The target is a putative type I restriction-modification system specificity subunit from Mycoplasma, possibly just one domain of it.

Target sequence: MFAILVTRMGKFIARVCKGKFEVSDGCFLVVPKVKNQIYFLLEAINLIIFELHKNCPGVKVLKEFEFKPTVIAIPEEKLLEKFNNICENIQLKIENLQKNIERLEKIKNDLFKMIFSRKIAIN

Starting minibinder: SPRLPYPSERVEGVDIEYRILDGRPAYVLRLGDAILFVYIPSDDERDLRRTIRIGIKLIQRLAAI

Predicted starting complex, target first:
């Protein structure tokens, strides 16, 4: 399942979720009607939550009655498809970079374990 | 009303025109070949201005591809 998860407390963050996932009480779930709409909706939601967070007084909570009324129609099919294809290619690159970062973090952590597991016995 | 904050104008290269779409008032944003519809979100003028500002940023991104 493709959906957009929006964290509604503290920092307002929107991200695309694929496959199986659980939704907590601190989040909104936005499900596009058509899969090729997801990246355009993500961009629109990011702009919406940025504006609402900036203007939110006191404790930062994204309120449903402020979030839902902002309605922007989906662009025409040709433009939407072009936007989606560009965003999919970018997302694939991001995912590959994230995998590389995870590998480098593991190497770093393994090196730290080697260094800190060494004990120098001085008599 | 024909006296809404953005009745018909150009903002940052984006043409903004008031129209009735399927019985709903809306703004049609145009930039190059891109067209984007912005529906009026509420009676609050600040909500409308924010929505149009977001629409302008979106259509600029759409036109750039």
């Amino acid at each position: 399942m493709f959906a957009i998860l929006v964290t509604r407390m503290g920092k307002f963050i929107a991200r695309v979720c694929k496959g199986k996932f659980e939704v907590s009480d601190g989040c909104f779930l936005v499900v596009p009607k058509v899969k090729n709409q997801i990246y355009f909706l993500l961009e629109a939601i990011n702009l919406i939550i940025f504006e609402l967070h900036k203007n939110c007084p006191g404790v930062k909570v994204l309120k449903e009655f402020e979030f839902k009324p902002t309605v922007i129609a989906i662009p025409e099919e040709k433009l939407l498809e072009k936007f989606n294809n560009i965003c999919e290619n970018i997302q694939l690159k991001i995912e590959n970079l994230q995998k590389n970062i995870e590998r480098l973090e593991k190497i770093k952590n393994d090196l730290f374990k080697m260094i800190f597991s060494r004990k120098i016995a001085i008599n | 009303s024909p006296r809404l904050p953005y009745p018909s104008e150009r903002v940052e290269g984006v043409d903004i025109e008031y129209r009735i779409l399927d019985g709903r008032p809306a703004y049609v944003l145009r930039l190059g070949d891109a067209i984007l519809f912005v529906y009026i979100p509420s009676d609050d003028e600040r909500d409308l201005r924010r929505t149009i500002r977001i629409g302008i940023k979106l259509i600029q991104r759409l036109a750039a591809i």

All structures and outcomes here come from computational prediction, and none has been measured.

## Variant 1: F37M/P41E

What does F37M/P41E do for a starting design that has no reliable pose?

Prediction: The modelled interface improves, and this becomes the running best. Met37, on the binder's fourth strand, forms a backbone hydrogen bond with target Ala73, while Glu41 in the following loop rests against target Val71. Either replacement could be responsible.

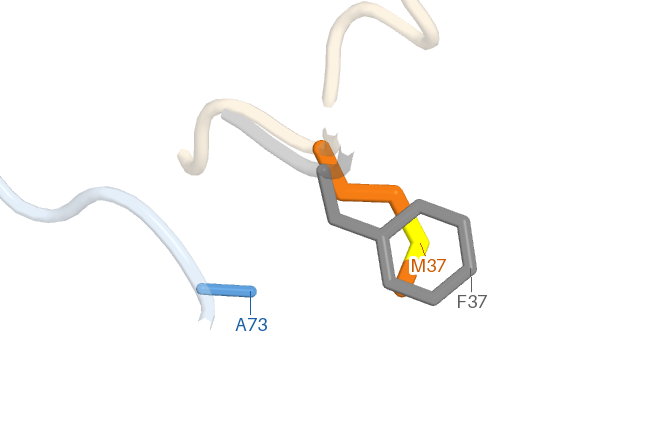
F37M beside target Ala73, with the old side chain gray, the new one orange and target residues blue. Each close-up shows one of several predicted models, with close polar atoms joined by dashes; only those that persist from model to model count as bonds in the text.

## Variant 2: L58F/I65V

What happens with L58F in the binder's helix and I65V at its tip?

Prediction: Computed binding goes down sharply, leaving no dependable pose. Leu58 sat among target Phe40, Glu43, Ala44, Leu47 and Ile72, and Ile65 against target Leu79, Lys82, Phe83 and Ile86. A ring may crowd the first site, or valine may underfill the second.

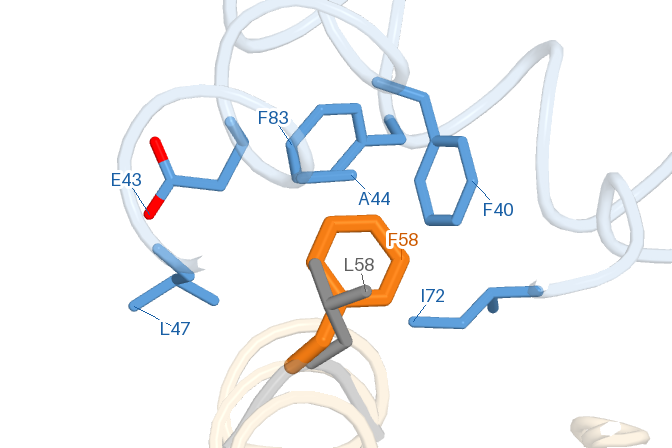
L58F overlaid on the earlier pose, near target Phe40, Ala44, Leu47 and Ile72.

## Variant 3: L36V/D47L

How does L36V/D47L fare, changing both strand and helix?

Prediction: The pair is predicted to be very damaging, and docking becomes uncertain. Binder Leu36 lay against target Phe40 and Ile72, and binder Asp47 against target Pro69. Valine may fall short of its hydrophobic partners, though it is not tested alone.

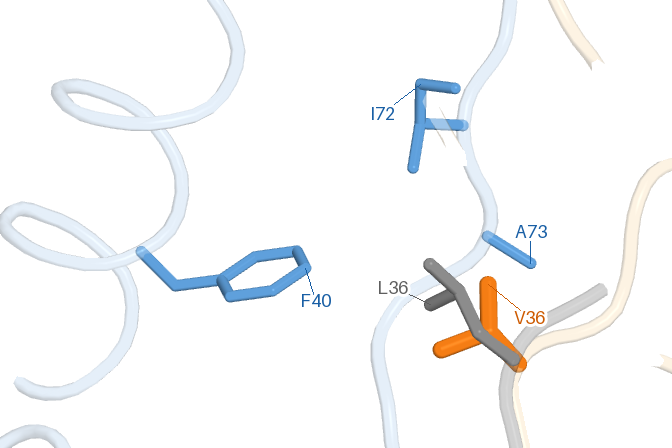
L36V with target Phe40, Ile72 and Ala73.

## Variant 4: D47R/L62M

What follows from D47R/L62M, both in the helix?

Prediction: Computed binding goes up, giving a new running best. Arg47 still meets target Pro69, and Met62 keeps leucine's partners, target Phe40, Pro75, Leu79 and Phe83.

The pose shifts, however. Backbone hydrogen bonds to target Ala73 and Val71 disappear, binder Ile35 forms one with target Glu76, and binder Ala34 reaches target Leu79. The strand's new alignment may explain the gain, which cannot be assigned to one replacement.

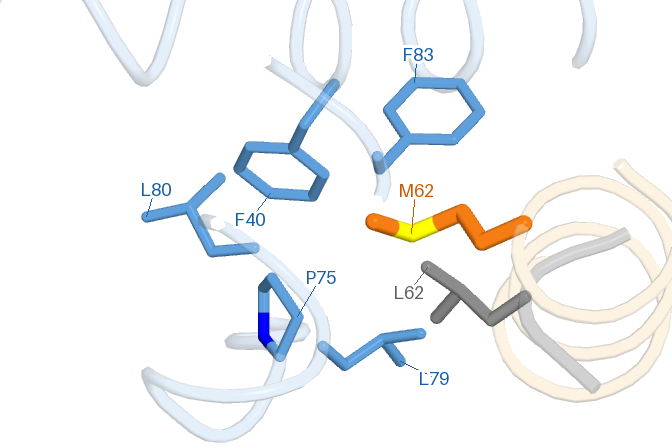
L62M among target Phe40, Pro75, Leu79 and Phe83.

## Variant 5: S42T

Does S42T, adding a methyl group in a binder loop, matter?

Prediction: It is predicted to be tolerated, with little change, and is not kept. Neither serine nor threonine touches the target consistently, although binder Met37 gains a contact with target Ile74.

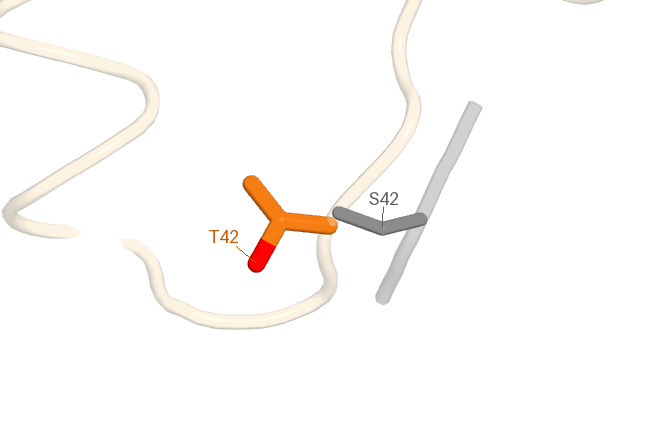
S42T, with no target residue near enough to draw.

## Variant 6: L36W

What does L36W do on the strand?

Prediction: The modelled interface deteriorates severely, and no trustworthy pose remains. In the running best, Leu36 lies against target Ala73 and Pro75. Tryptophan's rigid double ring is probably too bulky to fit so near the paired backbones.

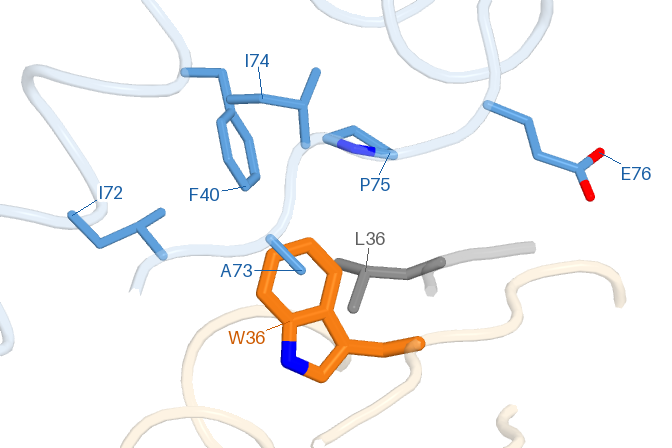
L36W beside target Phe40 and the stretch from Ile72 to Glu76.

## Variant 7: E41Y/R47K

How does the binder respond to E41Y/R47K?

Prediction: Predicted binding is greatly reduced, with no settled pose. Binder Glu41 had touched target Ile72, and binder Arg47 target Pro69. Lysine preserves the positive charge, so that charge is not enough to sustain this pair, but tyrosine could be the cause.

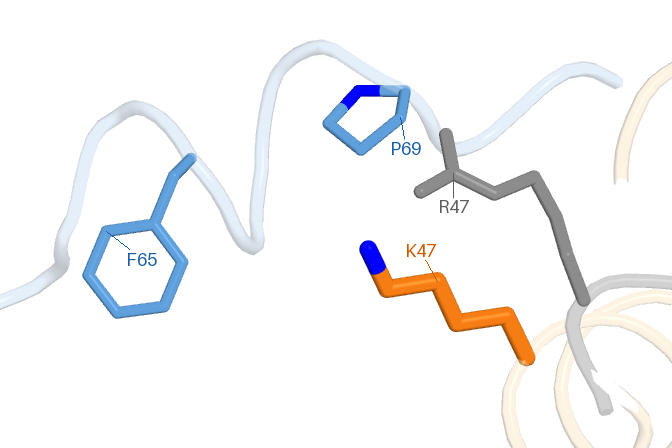
R47K near target Phe65 and Pro69.

## Variant 8: R53T/I65A

What comes of shortening two side chains with R53T/I65A?

Prediction: Computed binding drops steeply, and the binder's placement becomes unreliable. Its helix residue Arg53 made a salt bridge with target Glu51, and its Ile65 covered target Phe83 and Ile86. Threonine cannot supply the charge, and alanine offers little hydrophobic surface; either loss might suffice.

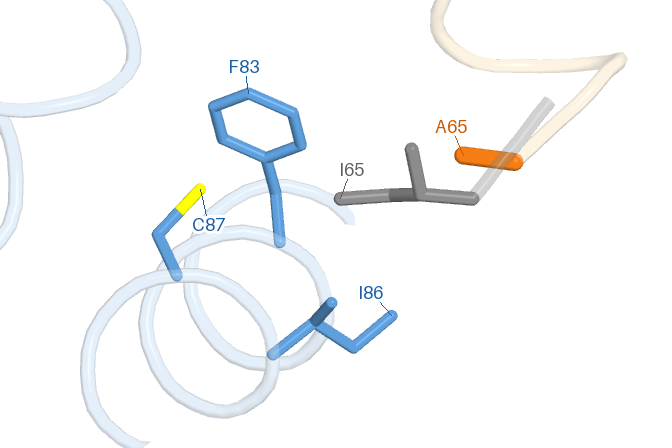
I65A near target Phe83, Ile86 and Cys87.

## Variant 9: R47Y/I54L

Where does R47Y/I54L take the helix?

Prediction: Predicted binding is reduced. Tyr47 retains the contact with target Pro69, and Leu54 those with target Leu47 and Ile48, but binder Arg50 parts from target Glu51. With so much preserved, the contacts explain little of the decline.

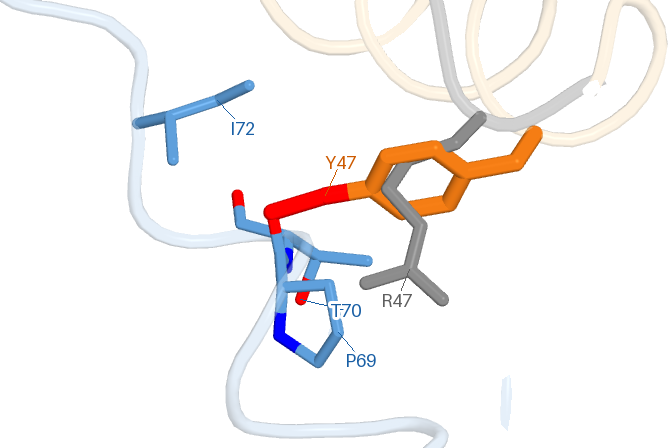
R47Y near target Pro69, Thr70 and Ile72.

## Variant 10: Y39V

What is the effect of Y39V on the strand?

Prediction: It is predicted to be highly damaging, leaving the pose in doubt. Binder Tyr39 leaned on target Ile74. Valine generally suits strands, so the loss probably reflects the missing reach and surface of the ring.

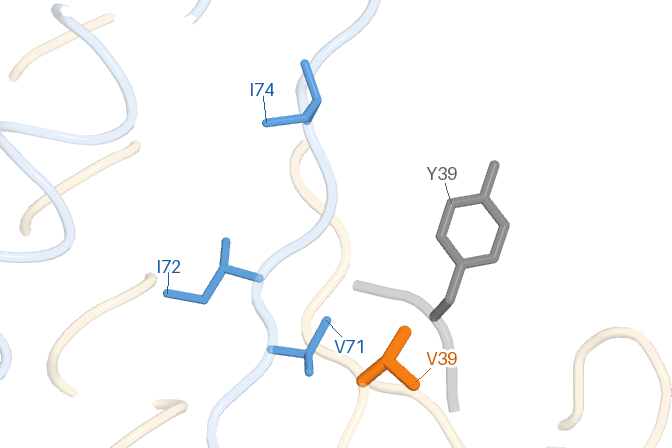
Y39V with target Val71, Ile72 and Ile74.

## Variant 11: R47H/I54V

How does the helix take R47H/I54V?

Prediction: The modelled interface deteriorates greatly, and no convincing pose emerges. Histidine is shorter than the arginine that met target Pro69 and is mostly uncharged, while valine offers target Leu47 and Ile48 less surface than isoleucine. Their effects cannot be separated.

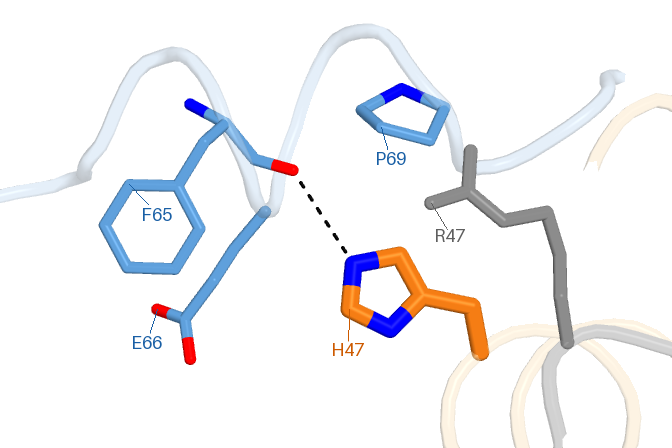
R47H near target Phe65, Glu66 and Pro69.

## Variant 12: D33M/I65L

What about D33M/I65L, at two loop positions?

Prediction: Computed binding falls a long way, without a credible pose. Binder Asp33 only grazed target Lys78, whereas binder Ile65 sat against target Phe83 and Ile86. Isoleucine's shape may matter, but each replacement of it has come with a second change.

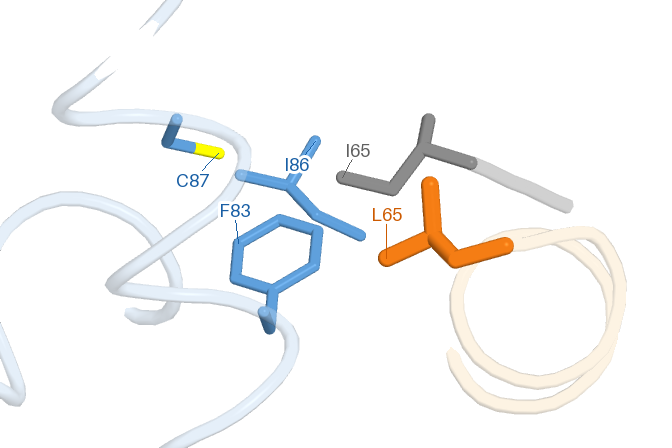
I65L near target Phe83, Ile86 and Cys87.

## Variant 13: R47I

What does R47I do on its own?

Prediction: Computed binding goes down. Isoleucine still touches target Pro69, but the binder's strand loses its backbone hydrogen bonds to target Ile74 and Glu76, and Met37 pairs with target Ala73 again. This resembles the arrangement before variant 4, suggesting that Arg47 helps hold the newer alignment.

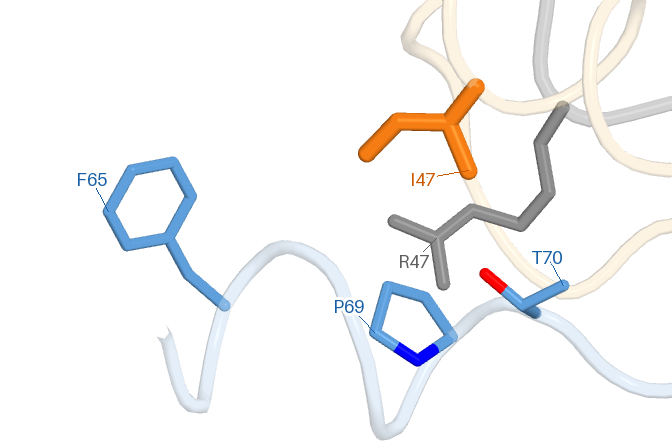
R47I near target Phe65, Pro69 and Thr70.

## Variant 14: L36M

How does L36M sit on the strand?

Prediction: It is predicted to be advantageous and joins the running best. Met36 keeps target Ala73 and Pro75 and adds Phe40 and Ile74. A slender, flexible chain can plausibly reach where valine is too short and tryptophan too wide. Elsewhere, binder Thr51 gains a hydrogen bond to the backbone of target Val71, and binder Glu41 leaves target Ile72.

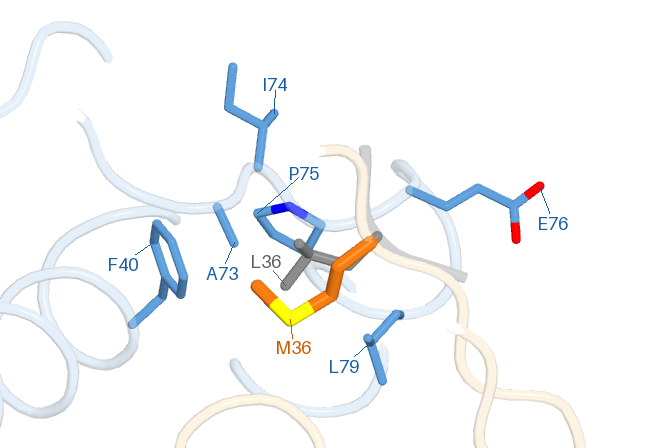
L36M among target Phe40, Ala73, Ile74 and Pro75.

## Variant 15: T51G

What happens when T51G removes a side chain from the helix?

Prediction: Predicted binding is improved, and the running best takes on the glycine. Thr51 had that hydrogen bond and pressed against target Val71 and Ile72; Gly51 just brushes Val71. Meanwhile, binder Arg50 gains a salt bridge with target Glu66. Removing bulk may let the helix settle more favorably, outweighing the lost contacts.

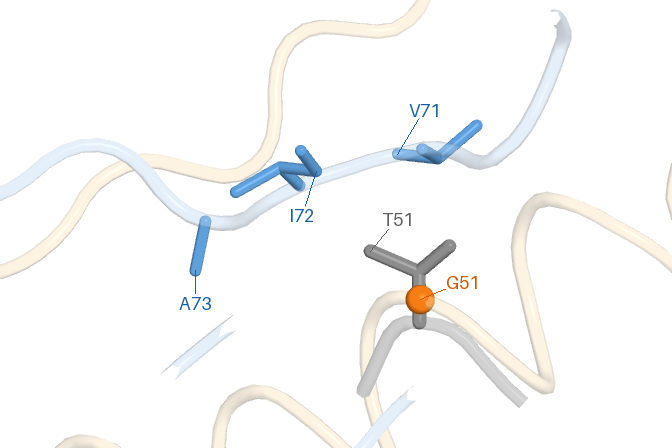
T51G beside target Val71, Ile72 and Ala73.

## Variant 16: M62K

What does M62K bring to the end of the helix?

Prediction: Predicted binding is much reduced. Of methionine's partners, target Phe40, Pro75, Leu79 and Phe83, lysine keeps only Phe83. Binder Arg50 also loses target Glu66, and binder Lys57 loses target Leu47. This pocket accepted both leucine and methionine, so the likely problem is burying a charge.

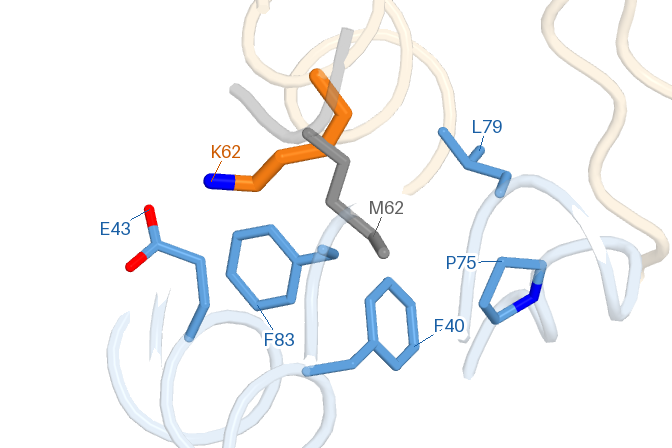
M62K among target Phe40, Glu43, Pro75, Leu79 and Phe83.

## Variant 17: R46M

Does R46M, removing a charge from the helix, make a difference?

Prediction: Predicted binding is essentially unchanged, and Arg46 stays. Methionine makes no lasting target contact, and the salt bridges from binder Arg46 and Arg50 to target Glu66 both vanish. They apparently contribute little, which cautions against crediting variant 15's gain to the Arg50 bridge.

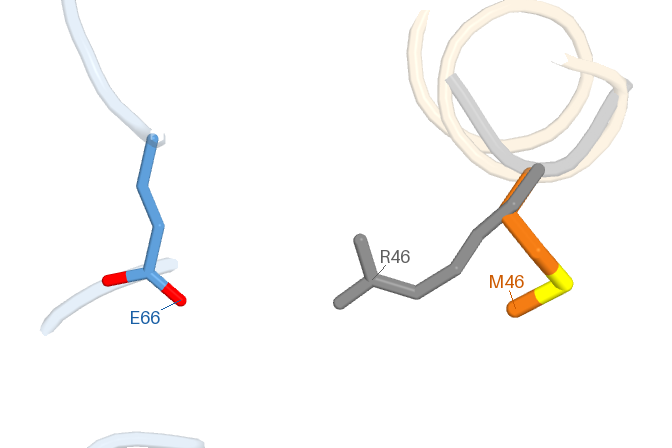
R46M near target Glu66.

## Variant 18: E12D

What results from E12D in an early binder loop?

Prediction: The replacement is predicted to be tolerated, with about the same result, and is not carried forward. It preserves the charge, and neither residue has a persistent target partner.

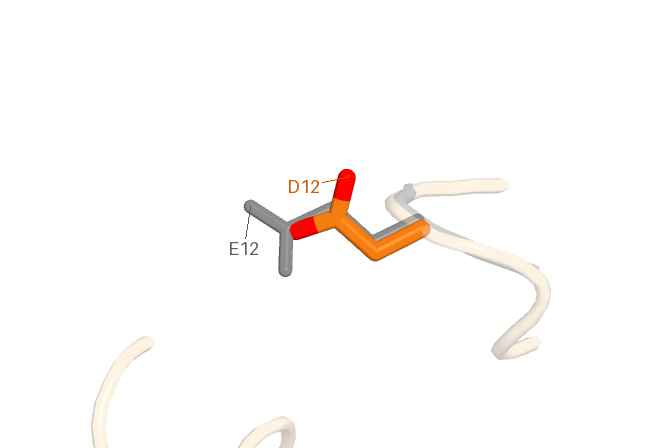
E12D, with no target residue close enough to show.

## Variant 19: V38A/Y39S

How does V38A/Y39S affect the strand?

Prediction: The modelled interface deteriorates, so the running best stands. Ala38 still meets target Ala73, but Ser39 gives up target Ile74 and only skims Val71. Binder Ala34 loses target Leu79, while binder Ile54 gains target Ile72. Losing the tyrosine ring is a plausible cause, as in variant 10, though why this pair suffers less is unclear.

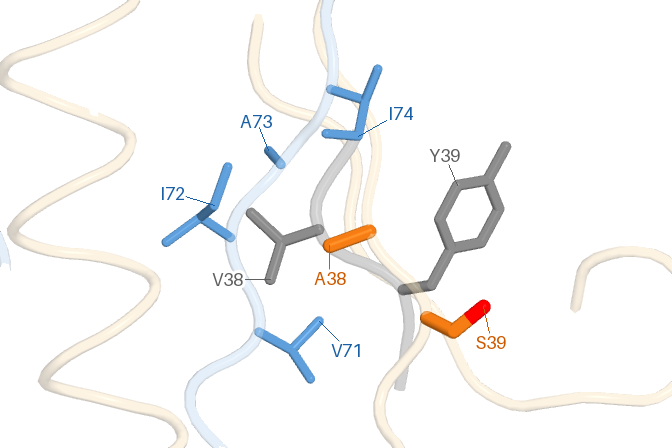
V38A/Y39S alongside target Val71, Ile72, Ala73 and Ile74.

## What the target wants

The best design overall is variant 15, carrying L36M/F37M/P41E/D47R/T51G/L62M. Its predicted binding is far better than the start's, and its interface is modelled with confidence.

Final sequence: SPRLPYPSERVEGVDIEYRILDGRPAYVLRLGDAIMMVYIESDDERRLRRGIRIGIKLIQRMAAI

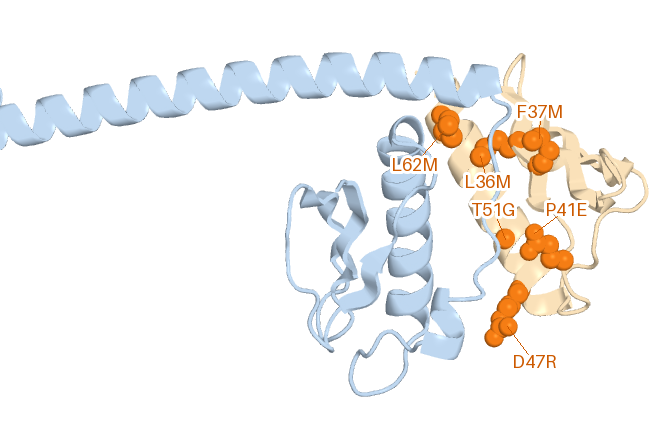
The final complex, with the target pale blue, the binder pale orange and side chains that differ from the start as orange spheres.

The predictions favor a binder strand paired with the target's backbone, through Ile35 to target Glu76 and Met37 to target Ile74. Along it, they prefer flexible methionine at 36, reaching target Phe40, and a large ring at 39, against target Ile74.

On the helix and its tip, they favor aliphatic side chains: Ile54 and Leu58 around target Leu47, Met62 in the Phe40, Pro75, Leu79 and Phe83 pocket, and Ile65 over target Phe83 and Ile86. Evidence at 54, 58 and 65 comes only from paired replacements. Arginine is preferred at 47, where the final model has it touching target Pro69 and hydrogen bonding to the backbone of target Phe65. Glycine is preferred to threonine at 51. Binder Arg53 and Arg61 form salt bridges with target Glu51 and Glu43, though neither is tested alone, and the bridges to target Glu66 appear dispensable.

The predictions argue against a bulky ring at binder position 36, a small side chain at 39, giving up arginine at 47, and a charge in the pocket at 62.